# Nanobody variants against a DUF2093 domain-containing protein

The target was a DUF2093 domain-containing protein from Alphaproteobacteria.

Target sequence: MTLSSMSTSGAARLKFLDGDFEIVVPGAFVLCAVTQKQIPLDDLRYWSVDRQEAYFDAAAANQAYLEALAKGEPF

Starting nanobody, numbered sequentially along the chain: QVQLVESGGGLVQPGGSLRLSCAASGFTISDYDMYWVRQAPGKGPEWLSHMSDDGGPPKYTDSVKGRFTISRDNAKNTLYLQMNSLKPDDTAVYYCVAFPPGDVGNKYWGQGTQVTVSS

Computed backbone of the complex, before any changes:
């Protein structure tokens, strides 16, 4: 048994790519950047590569987009 | 270039029906999570319904469930929203939105079509 199997119940750290993500630190979930809700990795569908942020649902993703647009920031 | 063009809006009496269309070009709609969203004056966007790229059953918010039906025609690359039993509270600009699974962005929003429900 390895120590990595004992850490899979906590927060993961991911590196987001265009159509996929890489697991940097194993875990069960990530946090939505907008709502702070936990997103189980199996439920994760939406993120921003430019911001390296995950979003709970389309509404949260759209809110993040609108905030970035208002600030003139990349999304 | 990616483009979404909504059509089919207009003025209708309460209890009436409309069918909205969203013609997509530059991408294949069956590869995306496709949404209908509406925005009434002075309110935030309301996410009404969607079809997932995985072919699962359509989803609806409670306020439209049973009255609205989302569908798509992959041969025409077009998303539809059949709206029945319309109420004045349904008055809004209606947008179709395409979310690629993974990295999301705004270039997949349409410009909207106005629906007005008034006696």
């Amino acid at each position: 048994m390895t120590l990595s199997s004992m850490s899979t119940s906590g927060a993961a750290r991911l590196k987001f790519l265009d159509g996929d993500f890489e697991i940097v630190v194993p875990g069960a979930f990530v946090l939505c950047a907008v709502t702070q809700k936990q997103i189980p990795l199996d439920d994760l569908r939406y993120w921003s590569v430019d911001r390296q942020e995950a979003y709970f649902d389309a509404a949260a993703a759209n809110q993040a987009y609108l905030e970035a647009l208002a600030k003139g920031e990349p999304f | 270039q990616v483009q979404l063009v909504e059509s089919g809006g207009g003025l209708v009496q309460p209890g009436g029906s409309l069918r909205l269309s969203c013609a997509a070009s530059g991408f294949t709609i069956s590869d995306y999570d496709m949404y209908w969203v509406r925005q009434a004056p002075g309110k935030g966007p309301e996410w009404l319904s969607h079809m997932s790229d995985d072919g699962g059953p359509p989803k609806y918010t409670d306020s439209v469930k049973g009255r609205f039906t989302i569908s798509r025609d992959n041969a025409k690359n077009t998303l539809y929203l059949q709206m029945n039993s319309l109420k004045p509270d349904d008055t809004a600009v209606y947008y179709c939105v395409a979310f690629p699974p993974g990295d999301v962005g705004n270039k997949y929003w349409g410009q909207g079509t106005q629906v007005t429900v008034s006696s």

All structures and changes in binding were computed, not measured.

## D103N

Binder Asp103, in CDR3, lay against target Val49 and hydrogen-bonded to its backbone, close to the like-charged target Asp18. The D103N variant was predicted to perform worse than the baseline, initially the starting design. Asn103 kept the Val49 contacts and hydrogen-bonded to Asp18, so the contacts did not explain the loss.

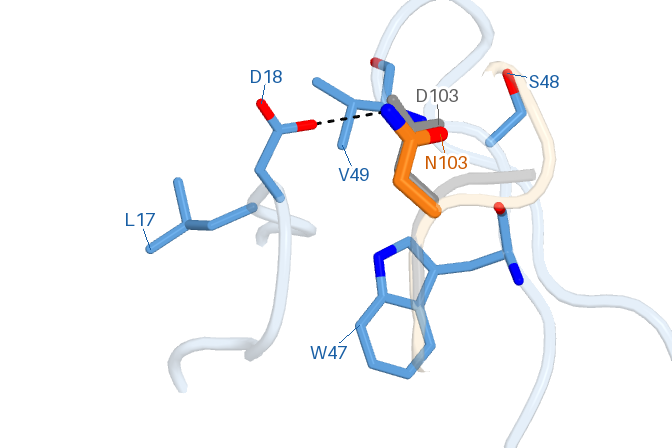
D103N near target Asp18 and Val49, with the old side chain gray, the new one orange and target residues blue. Dashes in these pictures mark polar contacts in a single prediction; the description keeps to bonds found in a majority of the models.

## D54N

Binder Asp54, in CDR2, had no steady target contact. With D54N, affinity was expected to hold roughly steady. Asn54 only grazed target Arg45, suggesting a peripheral position. The baseline was unchanged.

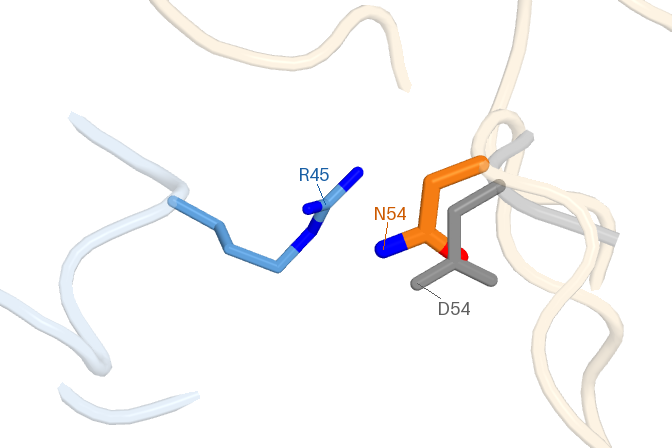
D54N with target Arg45.

## S52T and K107L

Binder Ser52 (CDR2) brushed target Arg45, while Lys107 (CDR3) made no lasting contact. With S52T and K107L in place, modelled engagement improved, and this variant became the baseline. Thr52 packed against Arg45 and Leu107 against target helix residue Tyr65. Added nonpolar contact plausibly helped, although neither mutation was tested alone.

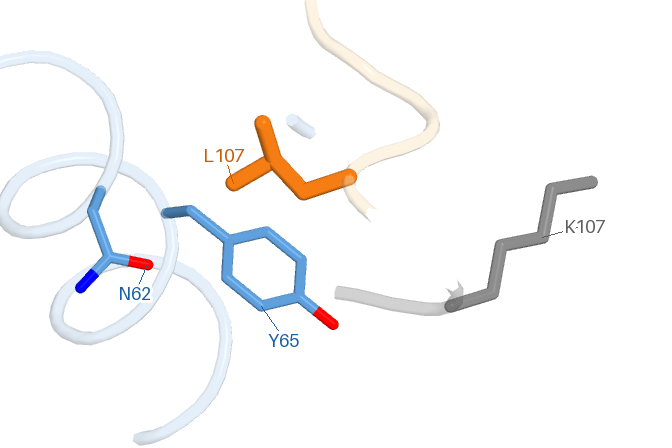
K107L near target Asn62 and Tyr65, with the old binder overlaid on the new pose.

## Y35F and F99Y

Binder Tyr35 (CDR1) and Phe99 (CDR3) both rested on target Tyr46 and Ala58, and Tyr35 also hydrogen-bonded to Tyr46. The Y35F/F99Y variant looked like a far worse binder in the prediction and gave no reliable pose. Removing one hydroxyl and adding another may have left polar groups unpaired in a snug aromatic cluster.

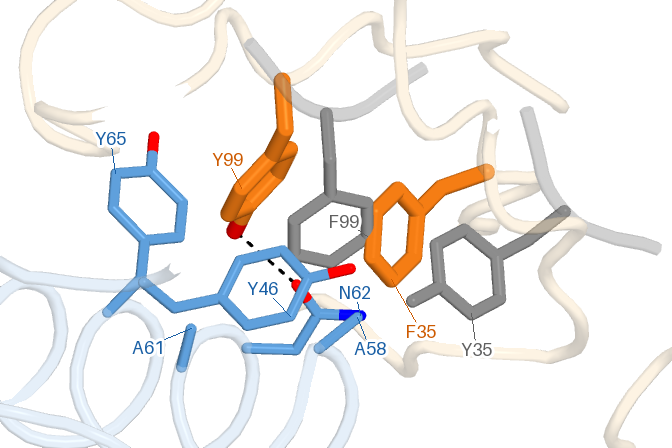
Y35F and F99Y near target Tyr46 and Ala58.

## Y35W and T52S

Binder Tyr35 contacted target Tyr46 and Ala58, and Thr52 leaned on target Arg45. For Y35W with T52S, predicted binding strength shrank sharply. Trp35 lay against target Ala59 and Asn62 instead, Ser52 lost contact, and binder Asp33 lost its salt bridge to Arg45. The larger indole may have displaced the binder, but its effect was not isolated.

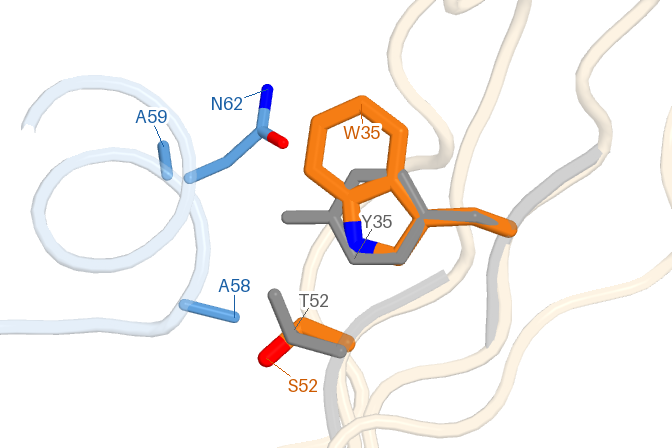
Y35W and T52S with target Ala58, Ala59 and Asn62, the old binder overlaid on the new pose.

## P101V

Binder Pro101, in CDR3, lightly touched target Arg45 and Tyr46. The P101V variant was predicted to perform on par with the baseline and was not retained. Val101 packed against Arg45, while binder Asp103 lost the packing and backbone hydrogen bond it made with target Asp18 in this baseline. These changes may have offset each other.

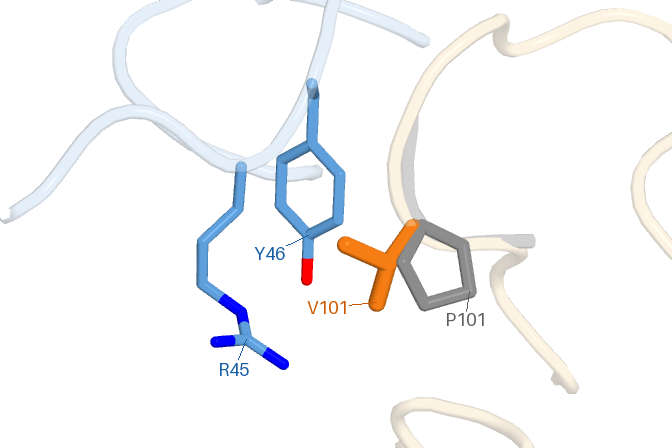
P101V with target Arg45 and Tyr46.

## D33E and V104I

Binder Asp33 (CDR1) formed a salt bridge with target Arg45 and a hydrogen bond with Tyr46. Val104 (CDR3) nestled against target Tyr46, Tyr55 and Phe75 and paired its backbone with target Trp47. With D33E and V104I, affinity was expected to fall steeply, and no dependable complex emerged. Each mutation added only one carbon, suggesting that at least one site had little spare room.

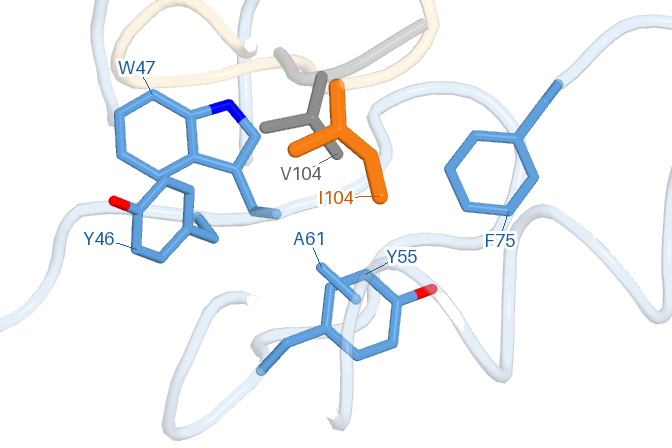
V104I among target Tyr46, Trp47, Tyr55 and Phe75.

## G102S and D103F

Binder Gly102, in CDR3, made backbone hydrogen bonds with target Arg45 and Trp47, while Asp103 contacted target Asp18 and Val49. With G102S and D103F in place, modelled engagement was worse than the baseline's. Ser102 lost those bonds, and Phe103 occupied the aromatic patch around target Tyr46 and Phe75. Binder Val104 shifted to Asp18 and lost its bond to Trp47. The loop apparently slipped out of register, at a cost the new packing did not repay.

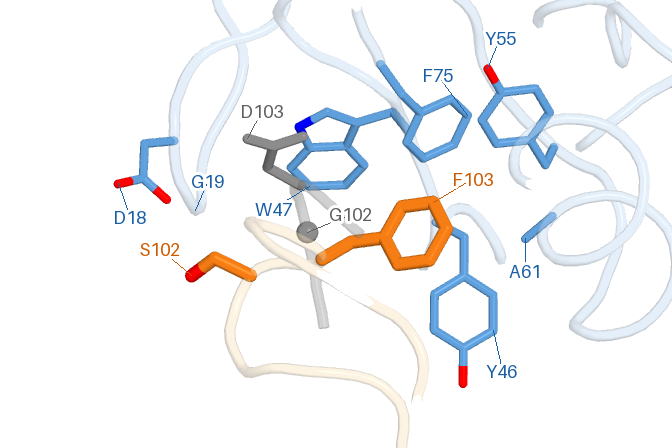
G102S and D103F near target Asp18, Tyr46, Trp47 and Phe75.

## D103S

Binder Asp103 hydrogen-bonded to the backbones of target Asp18 and Val49 and packed against both. The D103S variant was modelled as a weaker binder than the baseline. Ser103 made only glancing contacts, probably being too short to span the site. Removing the charge beside Asp18 was again insufficient.

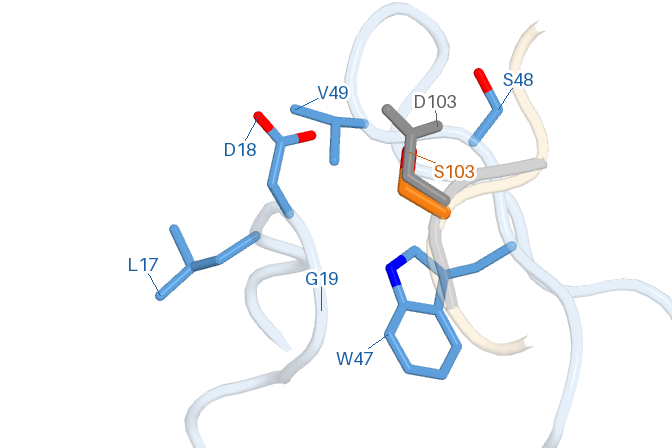
D103S near target Leu17, Asp18, Gly19 and Val49.

## G102W

Binder Gly102 contacted target Arg45 and Trp47 through its backbone. For G102W, computed binding strength dropped greatly. Trp102 still hydrogen-bonded to both and added packing against them and target Gly19, but binder Asp103 lost its hold on target Asp18. Despite the extra contact, the side chain may have strained a loop conformation suited to glycine.

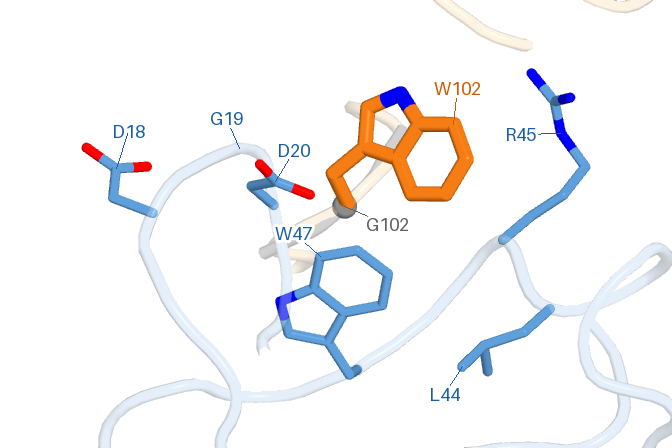
G102W near target Gly19, Arg45 and Trp47.

## Y35W and F99Y

Binder Tyr35 and Phe99 shared the surface formed by target Tyr46 and Ala58. The Y35W/F99Y variant was predicted to perform far worse than the baseline, and its placement was uncertain. Enlarging both rings may have crowded the cluster, though either mutation could have been responsible.

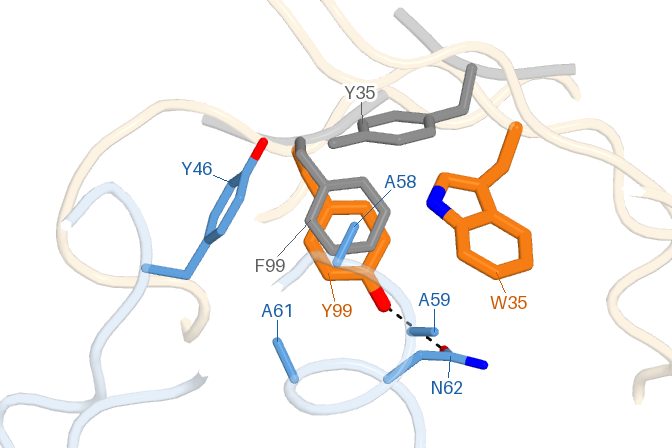
Y35W and F99Y near target Tyr46, Ala58 and Asn62.

## D53N and L107V

Binder Asp53 (CDR2) formed a salt bridge with target Arg45, and Leu107 lay against target Tyr65. With D53N and L107V, a large fall in affinity was expected, and no trustworthy pose was obtained. Asparagine cannot form the salt bridge and valine has less reach than leucine, so both could have contributed.

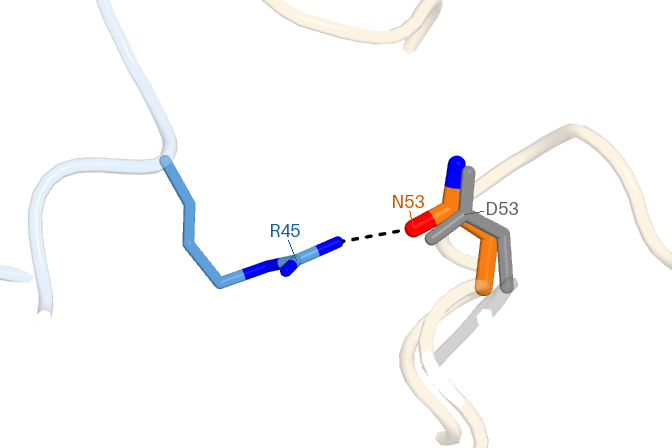
D53N with target Arg45.

## D54E and G102M

In this baseline, binder Asp54 also formed a salt bridge with target Arg45, while Gly102 bonded to the backbones of target Arg45 and Trp47. With D54E and G102M in place, modelled engagement was much poorer. Glu54 merely skimmed Arg45, and Met102 packed against target Gly19 and Trp47 but lost the Trp47 backbone bond. This fitted a preference for glycine at 102, although D54E may have shared the cost.

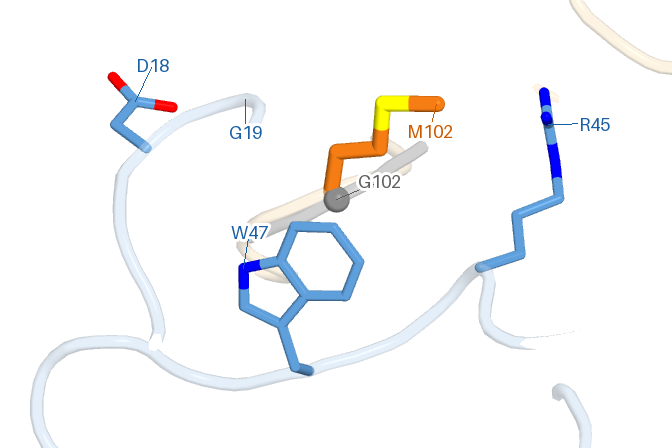
G102M near target Gly19, Arg45 and Trp47.

## P100S

Binder Pro100, in CDR3, made only slight contact with target Tyr46. The P100S variant looked like a better binder in the prediction and became the baseline. Ser100 was equally marginal, but binder Leu107 gained contact with target Asn62. Releasing proline's backbone constraint may have let the loop settle more favorably.

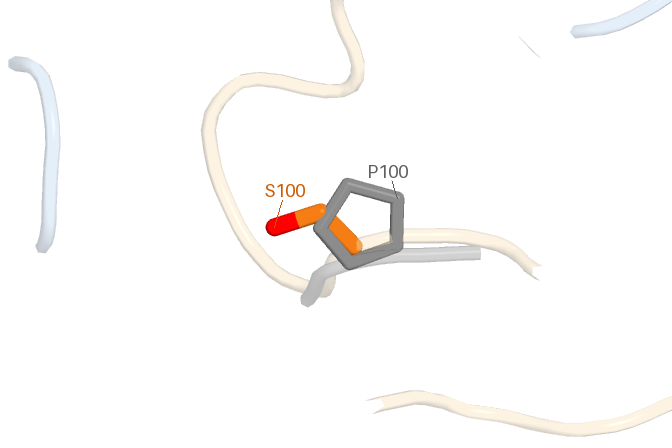
P100S, with no target residue close enough to be drawn.

## D103N and L107R

Binder Asp103 sat between target Asp18 and Val49, and Leu107 covered target Asn62 and Tyr65. For D103N with L107R, predicted binding strength declined markedly. Asn103 hydrogen-bonded to Asp18 as before, while Arg107 retained only Tyr65. Binder Thr52 lost contact with target Arg45, and Phe99 with target Ala58. A charged side chain may have suited this helix face poorly, but D103N alone had also been unfavorable.

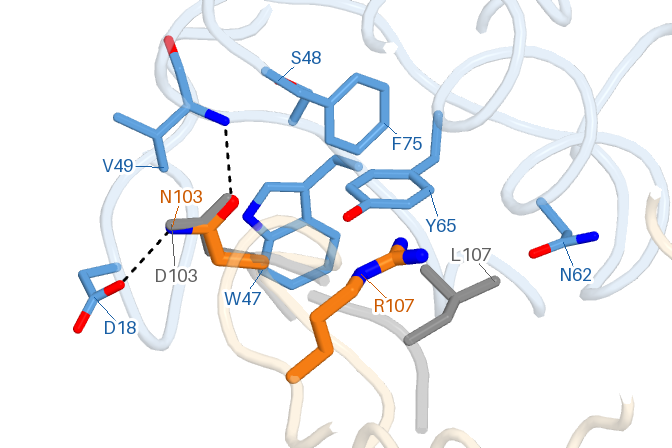
D103N and L107R with target Asp18, Val49, Asn62 and Tyr65.

## D103N and G105K

Binder Asp103 again adjoined target Asp18 and Val49, while Gly105 (CDR3) grazed target Tyr65 and Phe75. The D103N/G105K variant was predicted to outperform the baseline and replaced it. Asn103 hydrogen-bonded to Asp18, and Lys105 formed a salt bridge with target Asp50. Given the earlier D103N results, the lysine or the combination probably supplied the gain, though G105K was never tested alone.

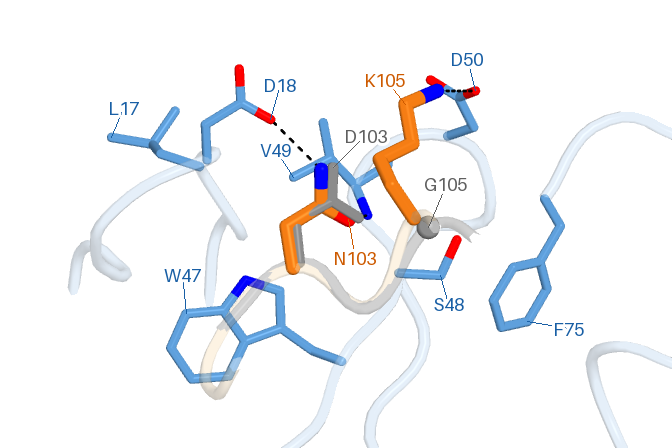
D103N and G105K with target Asp18, Val49 and Asp50.

## D33L and Y35W

Binder Asp33 and Tyr35 both hydrogen-bonded to target Tyr46, and Asp33 also paired with target Arg45. With D33L and Y35W, affinity was expected to fall substantially. Leu33 hardly reached Tyr46, Trp35 had no steady contact, and binder Thr52 and Asp53 both lost Arg45. Removing the CDR1 polar anchors apparently loosened CDR2 as well.

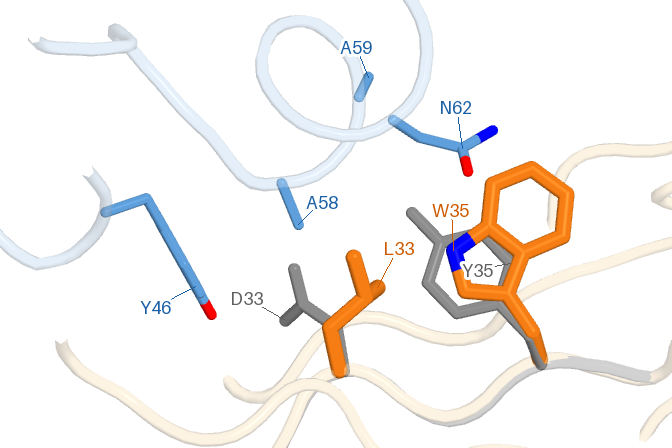
D33L and Y35W near target Tyr46 and Ala58, with the old binder overlaid on the new pose.

## V104F

Binder Val104 fitted against target Tyr46 and Phe75 and made a backbone bond with target Trp47. With V104F in place, modelled engagement was far worse than the baseline's. Phe104 kept the backbone bond and Phe75 contact but lost Tyr46, and binder Leu107 and Trp109 lost their contacts with target Asn62. The ring was probably too large for the site.

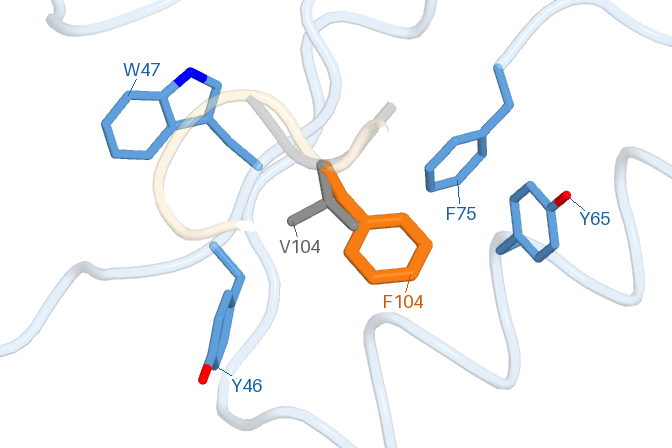
V104F among target Tyr46, Trp47, Tyr65 and Phe75.

## Final design and target preferences

The best design carried S52T, P100S, D103N, G105K and K107L. It had a confidently modelled interface and was predicted to bind far better than the starting nanobody.

Final sequence: QVQLVESGGGLVQPGGSLRLSCAASGFTISDYDMYWVRQAPGKGPEWLSHMTDDGGPPKYTDSVKGRFTISRDNAKNTLYLQMNSLKPDDTAVYYCVAFSPGNVKNLYWGQGTQVTVSS

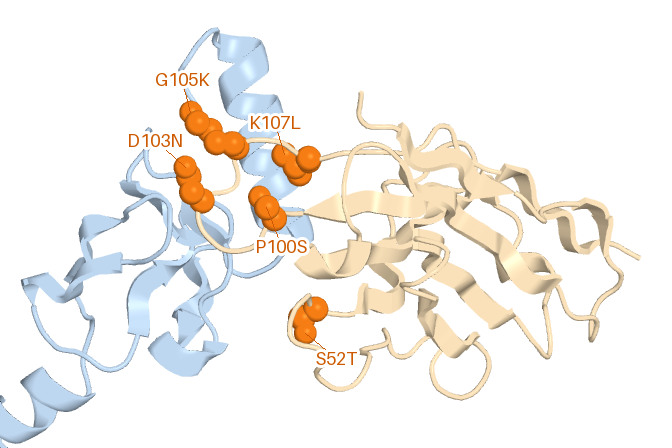
The final complex, with the target pale blue, the binder pale orange and the side chains changed from the start as orange spheres.

The predictions favored a binder that surrounded target Arg45 with the carboxylates of Asp33 and Asp53 and packing from Thr52, and hydrogen-bonded to target Tyr46 through Asp33 and Tyr35. In CDR3, they favored glycine at 102 and a compact valine at 104, pairing their backbones with target Arg45 and Trp47. The target helix was covered by binder Tyr35, Phe99 and Leu107, together with framework Trp47 and Trp109. Serine was preferred to proline at 100, and Asn103 was favored only alongside Lys105, which reached target Asp50.

Positions 54 and 101 each tolerated a modest substitution. The predictions disfavored replacing Gly102, enlarging Val104 and shortening residue 103. Variants altering Asp33, Tyr35, Asp53, Phe99 or Leu107 also fared poorly, although each carried a second mutation. Added bulk or contact was generally no substitute for the existing backbone pairing and polar anchors.